# Tuning an antibody against a MoaD/ThiS family protein

The target is a small MoaD/ThiS family protein from Chloroflexota. The site runs from a strand through a loop into a helix, mixing nonpolar patches with charged side chains.

Target sequence: MKIEVNLVAAYKLIAQKGRLTLELPEKSSVHDVIKAVVKTAPALKSHWLEKDGSPSQQLHPFLNGDDVSTLSEGLNTCLETGDSLEFIPPLSGG

Starting antibody Fv: VH: QVQLQESGPGLVKPSETLSLTCTVSGSSLSKYDFHWVRQPPGKGLEGLGVIYDDSSTRYNSALMSRVTISKDNSKSQVSLKMSSLTAADTAVYYCARSKSNYRMDVWGQGTTVTVSS VL: DIQMTQSPSSLSASLGDRVTISCSASQGINLYLNWYQQKPDGTVKLLIYYTDDLQSGVPSRFSGSGSGTDYTLTISSLQPEDIATYYCQQGLSYPLTFGGGTKLEIK

Structure prediction before any mutation:
């Protein structure tokens, strides 16, 4: 299946790319996309993953405009062809 | 700890239907996908099909007319049925669990099926 | 269907050797490549998933690499318990397909 991934603001700069189209196995989750993006753009690893390889709690992906943290399955939410994921860094500067 | 155990007949006749059961302990059938994989004598591994956590199925296209995979959540069992058996279906049959990326992280011990008259 | 070709089909090596097993896909599989170990008694276990992620409980002497169509399993220092047949498997699209296997023996 194919998924659109949008990297916003600081993430776009770190990855040097703002939009990715990923081909993934059926039933892939948001968590699987996080790992796939890190393998594609390794500079994001320290920003998106903890030392144990788990996703950072500061990472807030949006699935078709919905904050994934508000979904019942969270990062384990399965994706469908045509879904769009957006990764927005937390506000800074303050 | 998760364990998968296959059970079924060791010997079946050609043209009959094979029925195998995979009993799953330590894992929910509703949170994982389950596969059937076989290995003919002296040959490699061949995937037969998968039943997903939502009970939908996918089958190997070469076999899909003869293979049915089902599950019974209340008995923690995944079943394989294969019709129209021939000697080419002689193999060790494994069940395996996966979640994402079709990585099969837990395998049963396998059960040998011989198709012979 | 994506065909997986493994080489060599069999391999004999000495204890402590660095062993490399290759797996080639008929089309790009986007790093969705898993490696399995089948012991002589028929026991199968996952070693590496997603090209280079080591499964829990698997010794660090096992590693994976590759991209596109070409993938490699490496055992950095062969141990007696590594006698087995090794299979690659693509996990990108159904039907899931395995390589033909590499039987590893100690010389």
């Amino acid at each position: 299946m194919k998924i659109e991934v949008n990297l916003v603001a600081a993430y776009k700069l770190i990855a040097q790319k703002g939009r990715l189209t990923l081909e993934l196995p059926e039933k892939s989750s948001v968590h699987d996309v996080i790992k796939a993006v890190v393998k594609t753009a390794p500079a994001l690893k320290s920003h998106w993953l903890e030392k144990d390889g788990s996703p950072s709690q500061q990472l807030h992906p949006f699935l078709n405009g919905d904050d994934v943290s508000t979904l019942s399955e969270g990062l384990n939410t399965c994706l469908e062809t045509g879904d769009s994921l957006e990764f927005i860094p937390p506000l800074s500067g303050g | 700890q998760v364990q998968l155990q296959e059970s079924g007949p060791g010997l079946v006749k050609p043209s009959e239907t094979l029925s195998l059961t995979c009993t799953v302990s330590g894992s929910s059938l509703s949170k994982y996908d389950f596969h059937w994989v076989r290995q003919p004598p002296g040959k490699g591994l061949e995937g037969l099909g998968v039943i997903y956590d939502d009970s939908s199925t996918r089958y190997n296209s070469a076999l899909m007319s003869r293979v049915t995979i089902s599950k019974d959540n209340s008995k923690s069992q995944v079943s394989l049925k294969m019709s129209s058996l021939t000697a080419a279906d002689t193999a060790v049959y494994y069940c395996a669990r996966s979640k994402s990326n079709y990585r099969m992280d837990v395998w049963g011990q396998g059960t040998t099926v011989t198709v012979s008259s | 269907d994506i065909q997986m070709t493994q080489s060599p089909s069999s391999l004999s090596a000495s204890l402590g050797d660095r062993v490399t097993i290759s797996c080639s896909a008929s089309q790009g599989i986007n790093l969705y490549l898993n490696w399995y170990q089948q012991k002589p008694d028929g026991t199968v276990k996952l070693l590496i998933y997603y090209t280079d992620d080591l499964q829990s409980g698997v010794p660090s002497r096992f590693s994976g690499s590759g991209s596109g169509t070409d993938y490699t399993l490496t055992i950095s220092s062969l141990q007696p318990e590594d006698i087995a047949t090794y299979y690659c498997q693509q996990g990108l699209s159904y039907p899931l397909t395995f390589g033909g296997g590499t039987k590893l023996e100690i010389k």

Binder residues are marked VH (heavy chain) or VL (light chain), and unmarked residues belong to the target. Numbering is sequential along each chain. Every structure and outcome here is computed, with nothing measured in a lab.

Initially, the antibody's CDR loops cover Leu24 and Pro25 and form salt bridges with Glu26, Lys27 and Lys39. Each variant is built on, and compared with, the best design so far: the template.

## Variant 1

Problem: VH Asn101 (CDR-H3) grazes Pro25 and Asp32, while VL Ser93 (CDR-L3) has no stable partner. Does VH Asn101→Pro/VL Ser93→Lys enhance binding?

Solution: Yes, predicted binding improves, and this becomes the template. VH Pro101 and VL Leu92 settle against Pro25, and VL Lys93 pairs with Glu23. Nonpolar packing and charge pairing may both contribute.

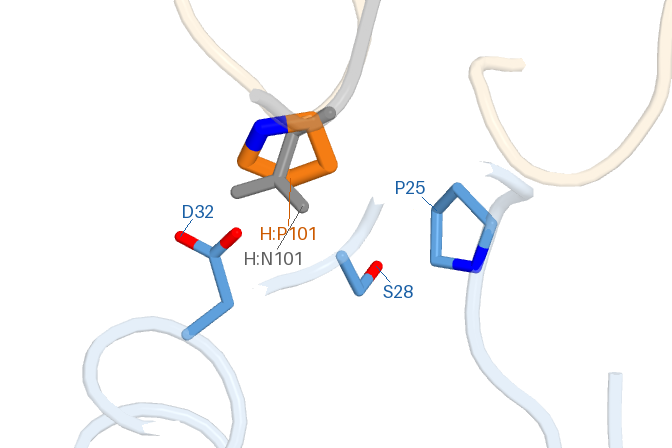
VH Asn101→Pro near Pro25 and Asp32, with the old side chain gray, the new orange and target residues blue. Throughout, dashed lines are the polar contacts of just the one model drawn; only those that persist from model to model count as bonds in the text.

## Variant 2

Problem: VH Ser100 (CDR-H3) hydrogen-bonds to Asp32, and VL Gly91 (CDR-L3) brushes Pro25. What's the effect of VH Ser100→Asn/VL Gly91→Thr?

Solution: Neutral, as modelled, so the template stays. Both new residues only skim the target, and losing the hydrogen bond apparently costs little.

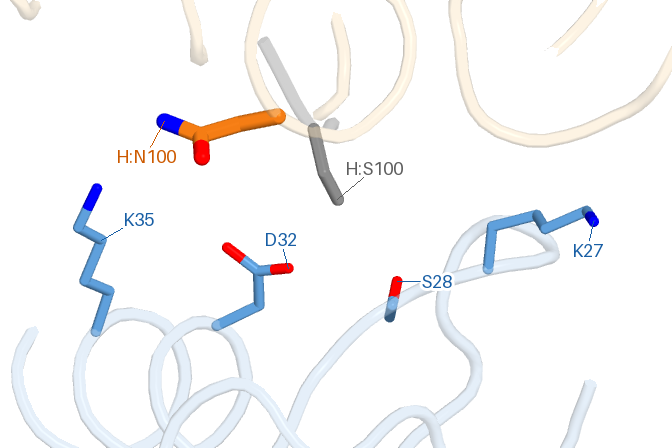
VH Ser100→Asn near Lys27 and Asp32.

## Variant 3

Problem: VH Arg58 (CDR-H2) pairs with Glu26, and VL Tyr32 (CDR-L1) covers Leu24 and Pro25. Would VH Arg58→Lys/VL Tyr32→Arg be worth keeping?

Solution: No, predicted binding declines sharply. The antibody cannot be placed reliably, so its contacts are unknown. Arginine may suit that nonpolar patch poorly, but either swap could be responsible.

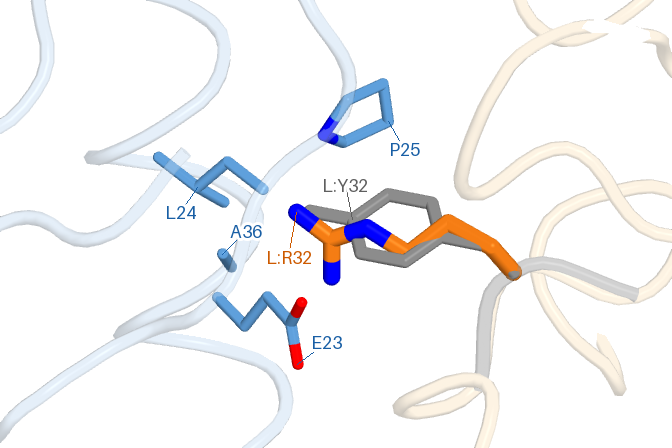
VL Tyr32→Arg laid onto the template's pose, near Leu24 and Pro25.

## Variant 4

Problem: VH Tyr52 (CDR-H2) lies against Lys27, and VH Ser100 bonds to Asp32. Weaker or stronger with VH Tyr52→Ala/VH Ser100→Ala?

Solution: Weaker, by prediction. The alanines hardly reach those partners. Lys27 gains salt bridges to VH Asp33 and VH Asp53, which seemingly cannot replace the lost packing and hydrogen bonding.

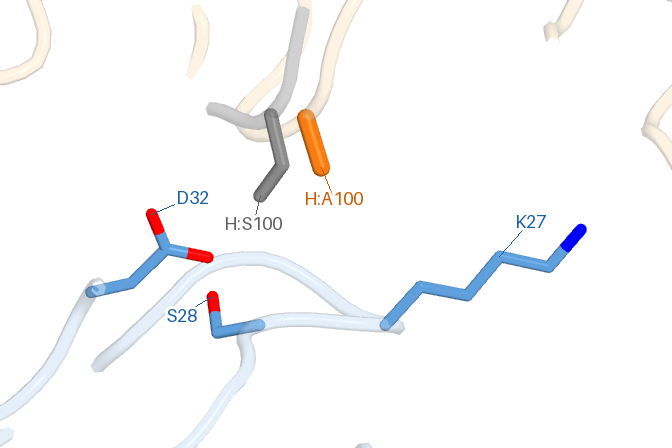
VH Ser100→Ala near Lys27 and Asp32.

## Variant 5

Problem: VH Tyr52 rests on Lys27, and VL Leu31 (CDR-L1) on Lys39. Does VH Tyr52→Asp/VL Leu31→Tyr enhance binding?

Solution: No, it reduces predicted binding. Both contacts persist, and the aspartate adds a salt bridge to Lys27. However, VH Ser56 and VH Ser100 lose their hydrogen bonds, perhaps outweighing the gain.

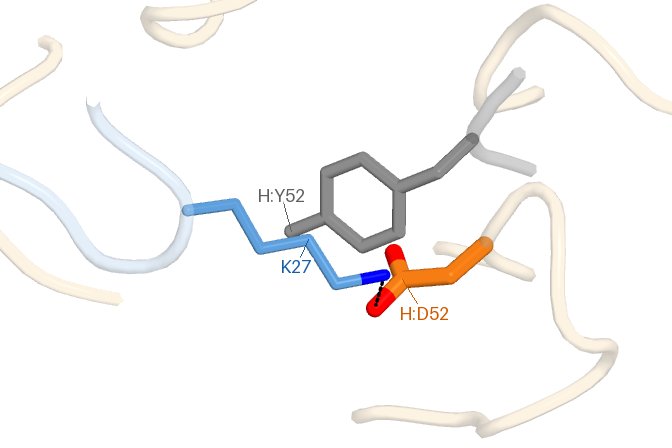
VH Tyr52→Asp beside Lys27.

## Variant 6

Problem: VH Tyr52 meets Lys27, and VH Tyr102 (CDR-H3) covers Pro25. What's the effect of VH Tyr52→Glu/VH Tyr102→Glu?

Solution: Negative, as computed. VH Glu52 pairs with Lys27, but VH Glu102 only grazes Pro25, and VH Pro101 loses its packing there. Uncovering Pro25 plausibly costs more than the salt bridge returns.

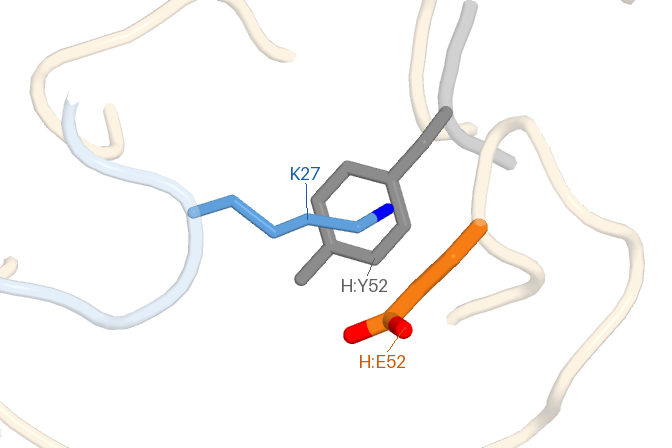
VH Tyr52→Glu beside Lys27.

## Variant 7

Problem: VH Arg58 pairs with Glu26. VL Tyr50 (CDR-L2) lies across Ala36 and Lys39, with a backbone hydrogen bond to the latter. Is VH Arg58→Ile/VL Tyr50→Leu worth adopting?

Solution: No, modelled binding declines. The isoleucine finds no lasting partner, and the leucine retains only the Lys39 packing. Either loss could matter.

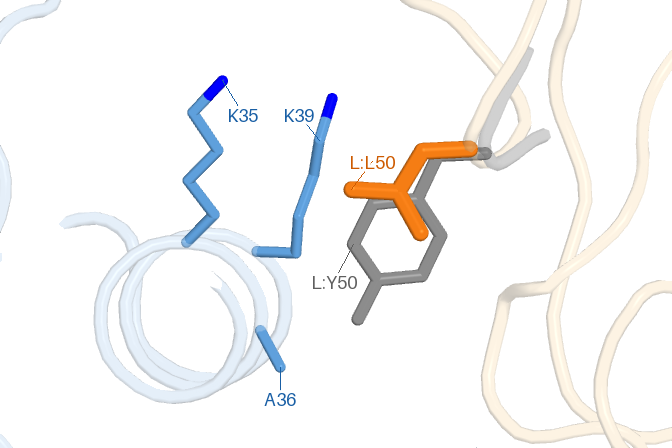
VL Tyr50→Leu near Ala36 and Lys39.

## Variant 8

Problem: VH Tyr102 covers Pro25, and VL Asp52 (CDR-L2) pairs with Lys39. Weaker or stronger with VH Tyr102→Phe/VL Asp52→Arg?

Solution: Much weaker, by prediction. Phenylalanine still covers Pro25, but arginine puts a positive charge beside Lys39, and VL Tyr50 loses its backbone bond. Repulsion replacing attraction is the likeliest cause.

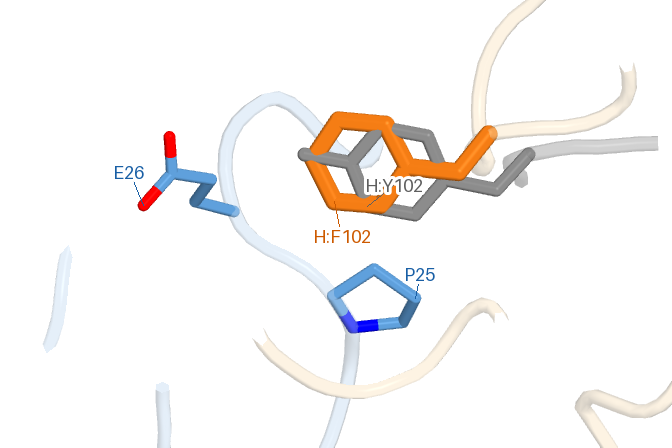
VH Tyr102→Phe near Pro25 and Glu26.

## Variant 9

Problem: VH Tyr102 sits on Pro25, and VL Tyr50 on Ala36 and Lys39. Does VH Tyr102→Lys/VL Tyr50→Gln enhance binding?

Solution: No, predicted binding is essentially unaltered. The new lysine packs against Pro25 and hydrogen-bonds to Glu26's backbone, while the glutamine holds Lys39. Gains around Glu26 may offset packing lost elsewhere.

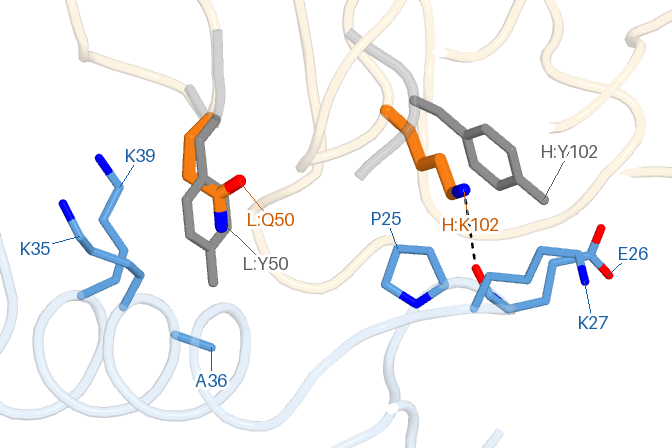
VL Tyr50→Gln and VH Tyr102→Lys with Pro25, Glu26 and Lys39.

## Variant 10

Problem: VH Pro101 touches Pro25, and VL Leu31 touches Lys39. What does VH Pro101→Gln/VL Leu31→Phe do to binding?

Solution: Little, as modelled. Glutamine merely skims Pro25, phenylalanine stays against Lys39, and VL Asp53 loses its Lys39 bridge. The contacts don't explain why these losses are tolerated.

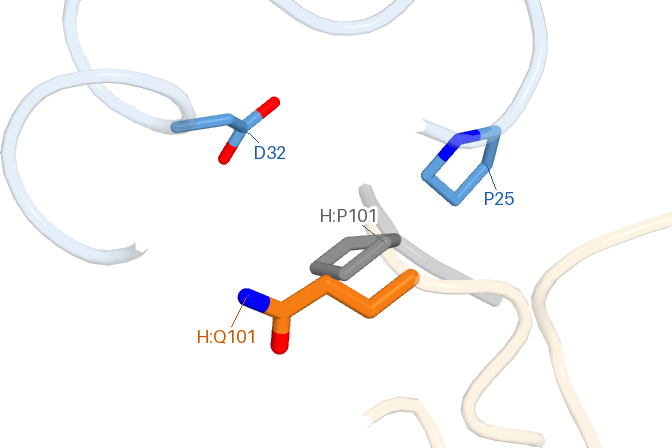
VH Pro101→Gln near Pro25 and Asp32.

## Variant 11

Problem: In CDR-L2, VL Tyr50 covers Ala36 and Lys39, and VL Asp53 pairs with Lys39. Would VL Tyr50→Phe/VL Asp53→Ser be worth keeping?

Solution: No, predicted binding falls steeply. Phenylalanine preserves the tyrosine's contacts and adds Lys35, whereas serine scarcely reaches Lys39. Removing an acid near two lysines probably does the damage.

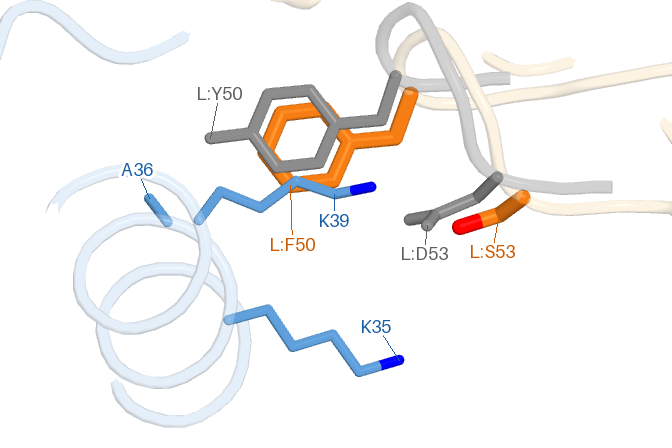
VL Tyr50→Phe and VL Asp53→Ser near Lys35 and Lys39.

## Variant 12

Problem: VH Ser56 (CDR-H2) hydrogen-bonds to Lys27, and VL Leu31 leans on Lys39. Weaker or stronger with VH Ser56→Asp/VL Leu31→Trp?

Solution: Stronger, by prediction, making this the template. Tryptophan spans Lys39 and Thr40, VL Asp53 switches from Lys39 to Lys35, and VH Asp56 only brushes Lys27. The broader ring may help, as may extra negative charge near Lys27.

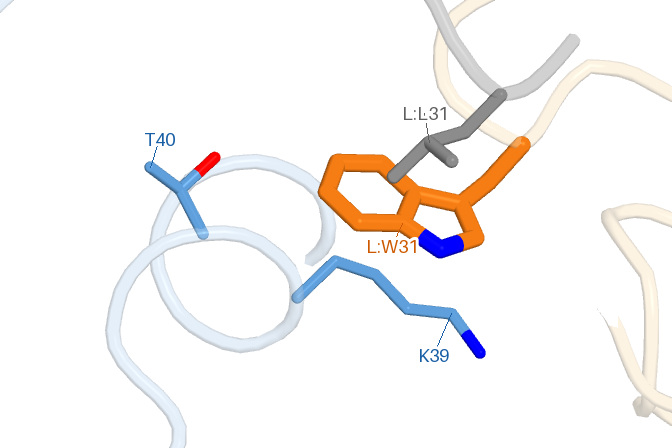
VL Leu31→Trp near Lys39 and Thr40.

## Variant 13

Problem: VH Ser100 now just grazes Asp32, and VL Leu92 (CDR-L3) covers Glu23 and Leu24. Does VH Ser100→Lys/VL Leu92→Arg enhance binding?

Solution: No, it greatly reduces predicted binding. The arginine pairs with Glu23, but Leu24 loses its packing with this position and VL Tyr32. The lysine presses against Lys27 and Cys78. Exposing Leu24 and crowding Lys27 are both plausible causes.

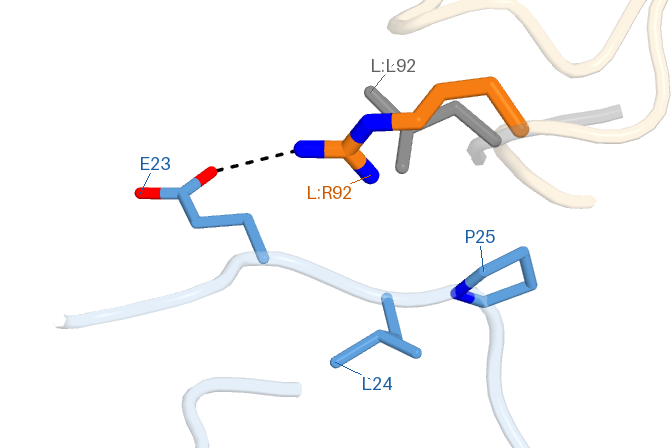
VL Leu92→Arg near Glu23, Leu24 and Pro25.

## Variant 14

Problem: VH Ser100 lightly touches Asp32, and VL Thr51 (CDR-L2) skims Lys39. What's the effect of VH Ser100→Val/VL Thr51→Trp?

Solution: Strongly negative, as computed. No trustworthy arrangement emerges, so contacts offer no explanation. Bulky tryptophan might distort CDR-L2, though the valine could also contribute.

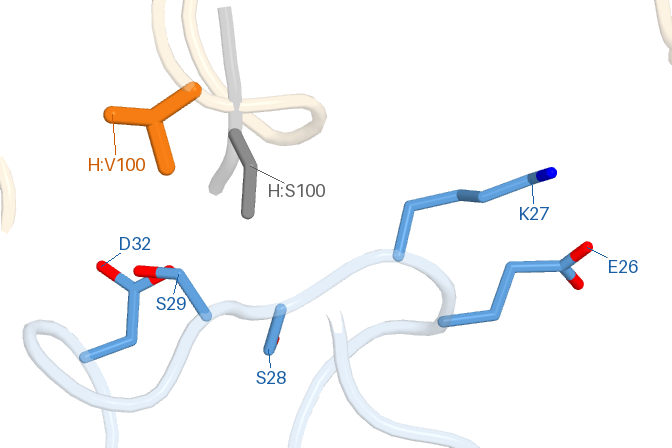
VH Ser100→Val near Lys27, Ser28 and Asp32.

## Variant 15

Problem: VH Ser100 brushes Asp32, and VL Tyr50 now spans Lys35 and Lys39. Is VH Ser100→Asn/VL Tyr50→Glu worth adopting?

Solution: No, modelled binding declines. Asparagine bonds to Lys27's backbone, and glutamate trades packing for a Lys35 salt bridge and a backbone bond with Lys39. Lost packing may be responsible, or VH Arg103's positive charge approaching Lys35.

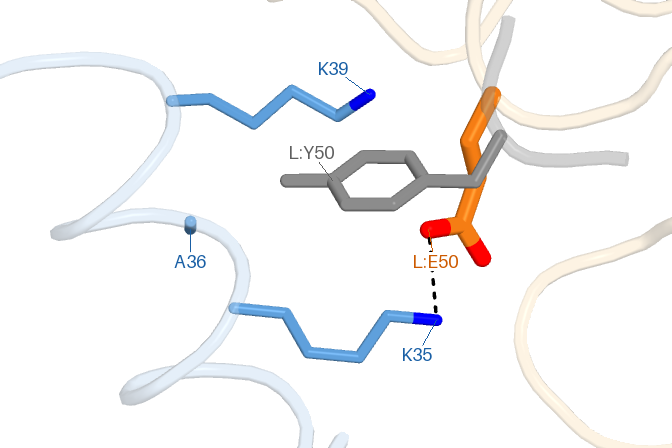
VL Tyr50→Glu near Lys35 and Lys39.

## Variant 16

Problem: VH Asp56 skims Lys27, and VL Tyr50 rests on Lys35 and Lys39. Weaker or stronger with VH Asp56→Thr/VL Tyr50→Phe?

Solution: Neither, by prediction. Contacts are unchanged, suggesting that the tyrosine's hydroxyl is dispensable and that VL Asp53→Ser drove variant 11's decline.

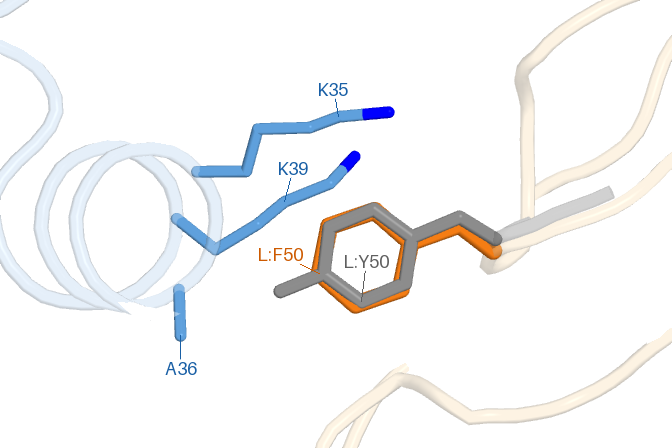
VL Tyr50→Phe near Lys35 and Lys39.

## Variant 17

Problem: Neither VH Asp53 (CDR-H2) nor VL Leu33 (CDR-L1) consistently touches the target. Does VH Asp53→Lys/VL Leu33→Val enhance binding?

Solution: Yes, predicted binding improves, and both swaps join the template. Neither new residue engages the target, so contacts don't explain the gain. An indirect effect on loop shape is possible.

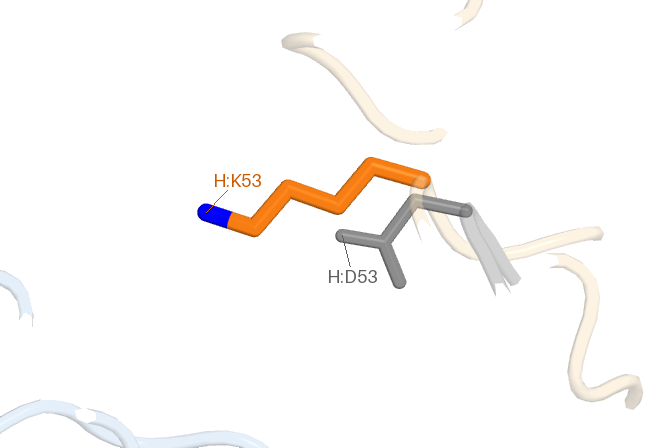
VH Asp53→Lys, with no target residue close enough to draw.

## Variant 18

Problem: VH Tyr52 lies along Lys27, and VH Pro101 against Pro25. What's the effect of VH Tyr52→Asn/VH Pro101→Ala?

Solution: Negative, as modelled. Both smaller residues nearly lose their partners, and VH Tyr102 also loses its Pro25 packing. Reduced coverage of the target's loop is the likely reason.

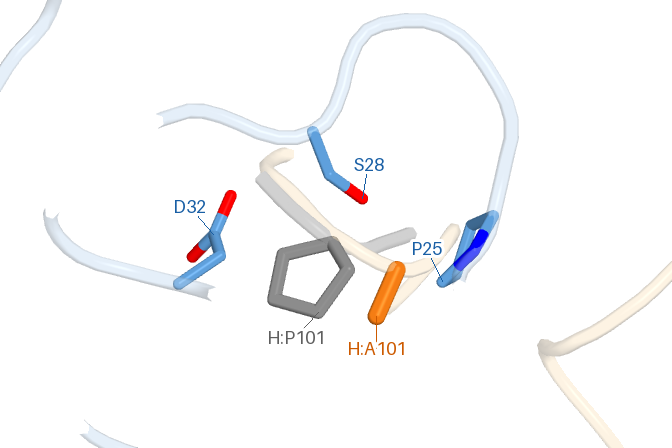
VH Pro101→Ala near Pro25 and Asp32.

## What the target wants

The best design is variant 17, which carries the swaps from variants 1, 12 and 17. It is predicted to bind far better than the start, with a confidently modelled interface.

Final sequence: VH: QVQLQESGPGLVKPSETLSLTCTVSGSSLSKYDFHWVRQPPGKGLEGLGVIYKDSDTRYNSALMSRVTISKDNSKSQVSLKMSSLTAADTAVYYCARSKSPYRMDVWGQGTTVTVSS VL: DIQMTQSPSSLSASLGDRVTISCSASQGINWYVNWYQQKPDGTVKLLIYYTDDLQSGVPSRFSGSGSGTDYTLTISSLQPEDIATYYCQQGLKYPLTFGGGTKLEIK

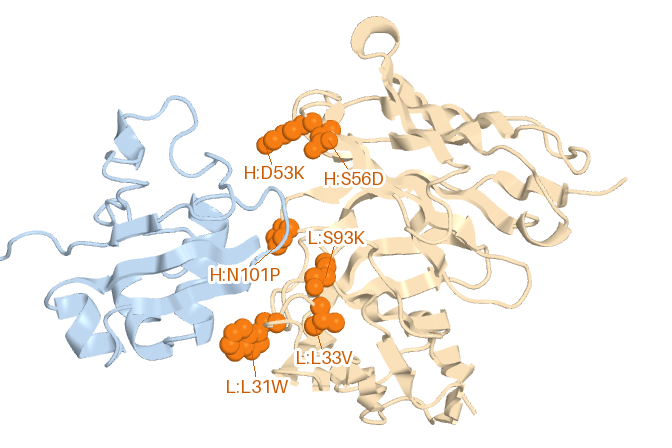
The final complex, target pale blue and binder pale orange, with side chains that differ from the start as orange spheres.

Because swaps come in pairs, individual roles remain inferences. The predictions favor covering Leu24 and Pro25 with rings and nonpolar chains: VL Tyr32, VL Leu92, VH Pro101 and VH Tyr102. There is some latitude, since variants with VH Gln101 or VH Lys102 hold level.

They also favor giving the target's lysines both a packing surface and a nearby acid. Lys27 gets VH Tyr52, with salt bridges from VH Asp54 and, in the final model, VH Asp56. Lys39 gets VL Trp31 and VL Asp52, while Lys35 pairs with VL Asp53. Tyrosine or phenylalanine at VL position 50 spans both helix lysines.

The predictions argue against removing the CDR-L2 acids, placing positive charge beside Lys39, or shrinking VH Tyr52. Above all, avoid trading packing for a salt bridge: at this site, that exchange repeatedly accompanies weaker predicted binding.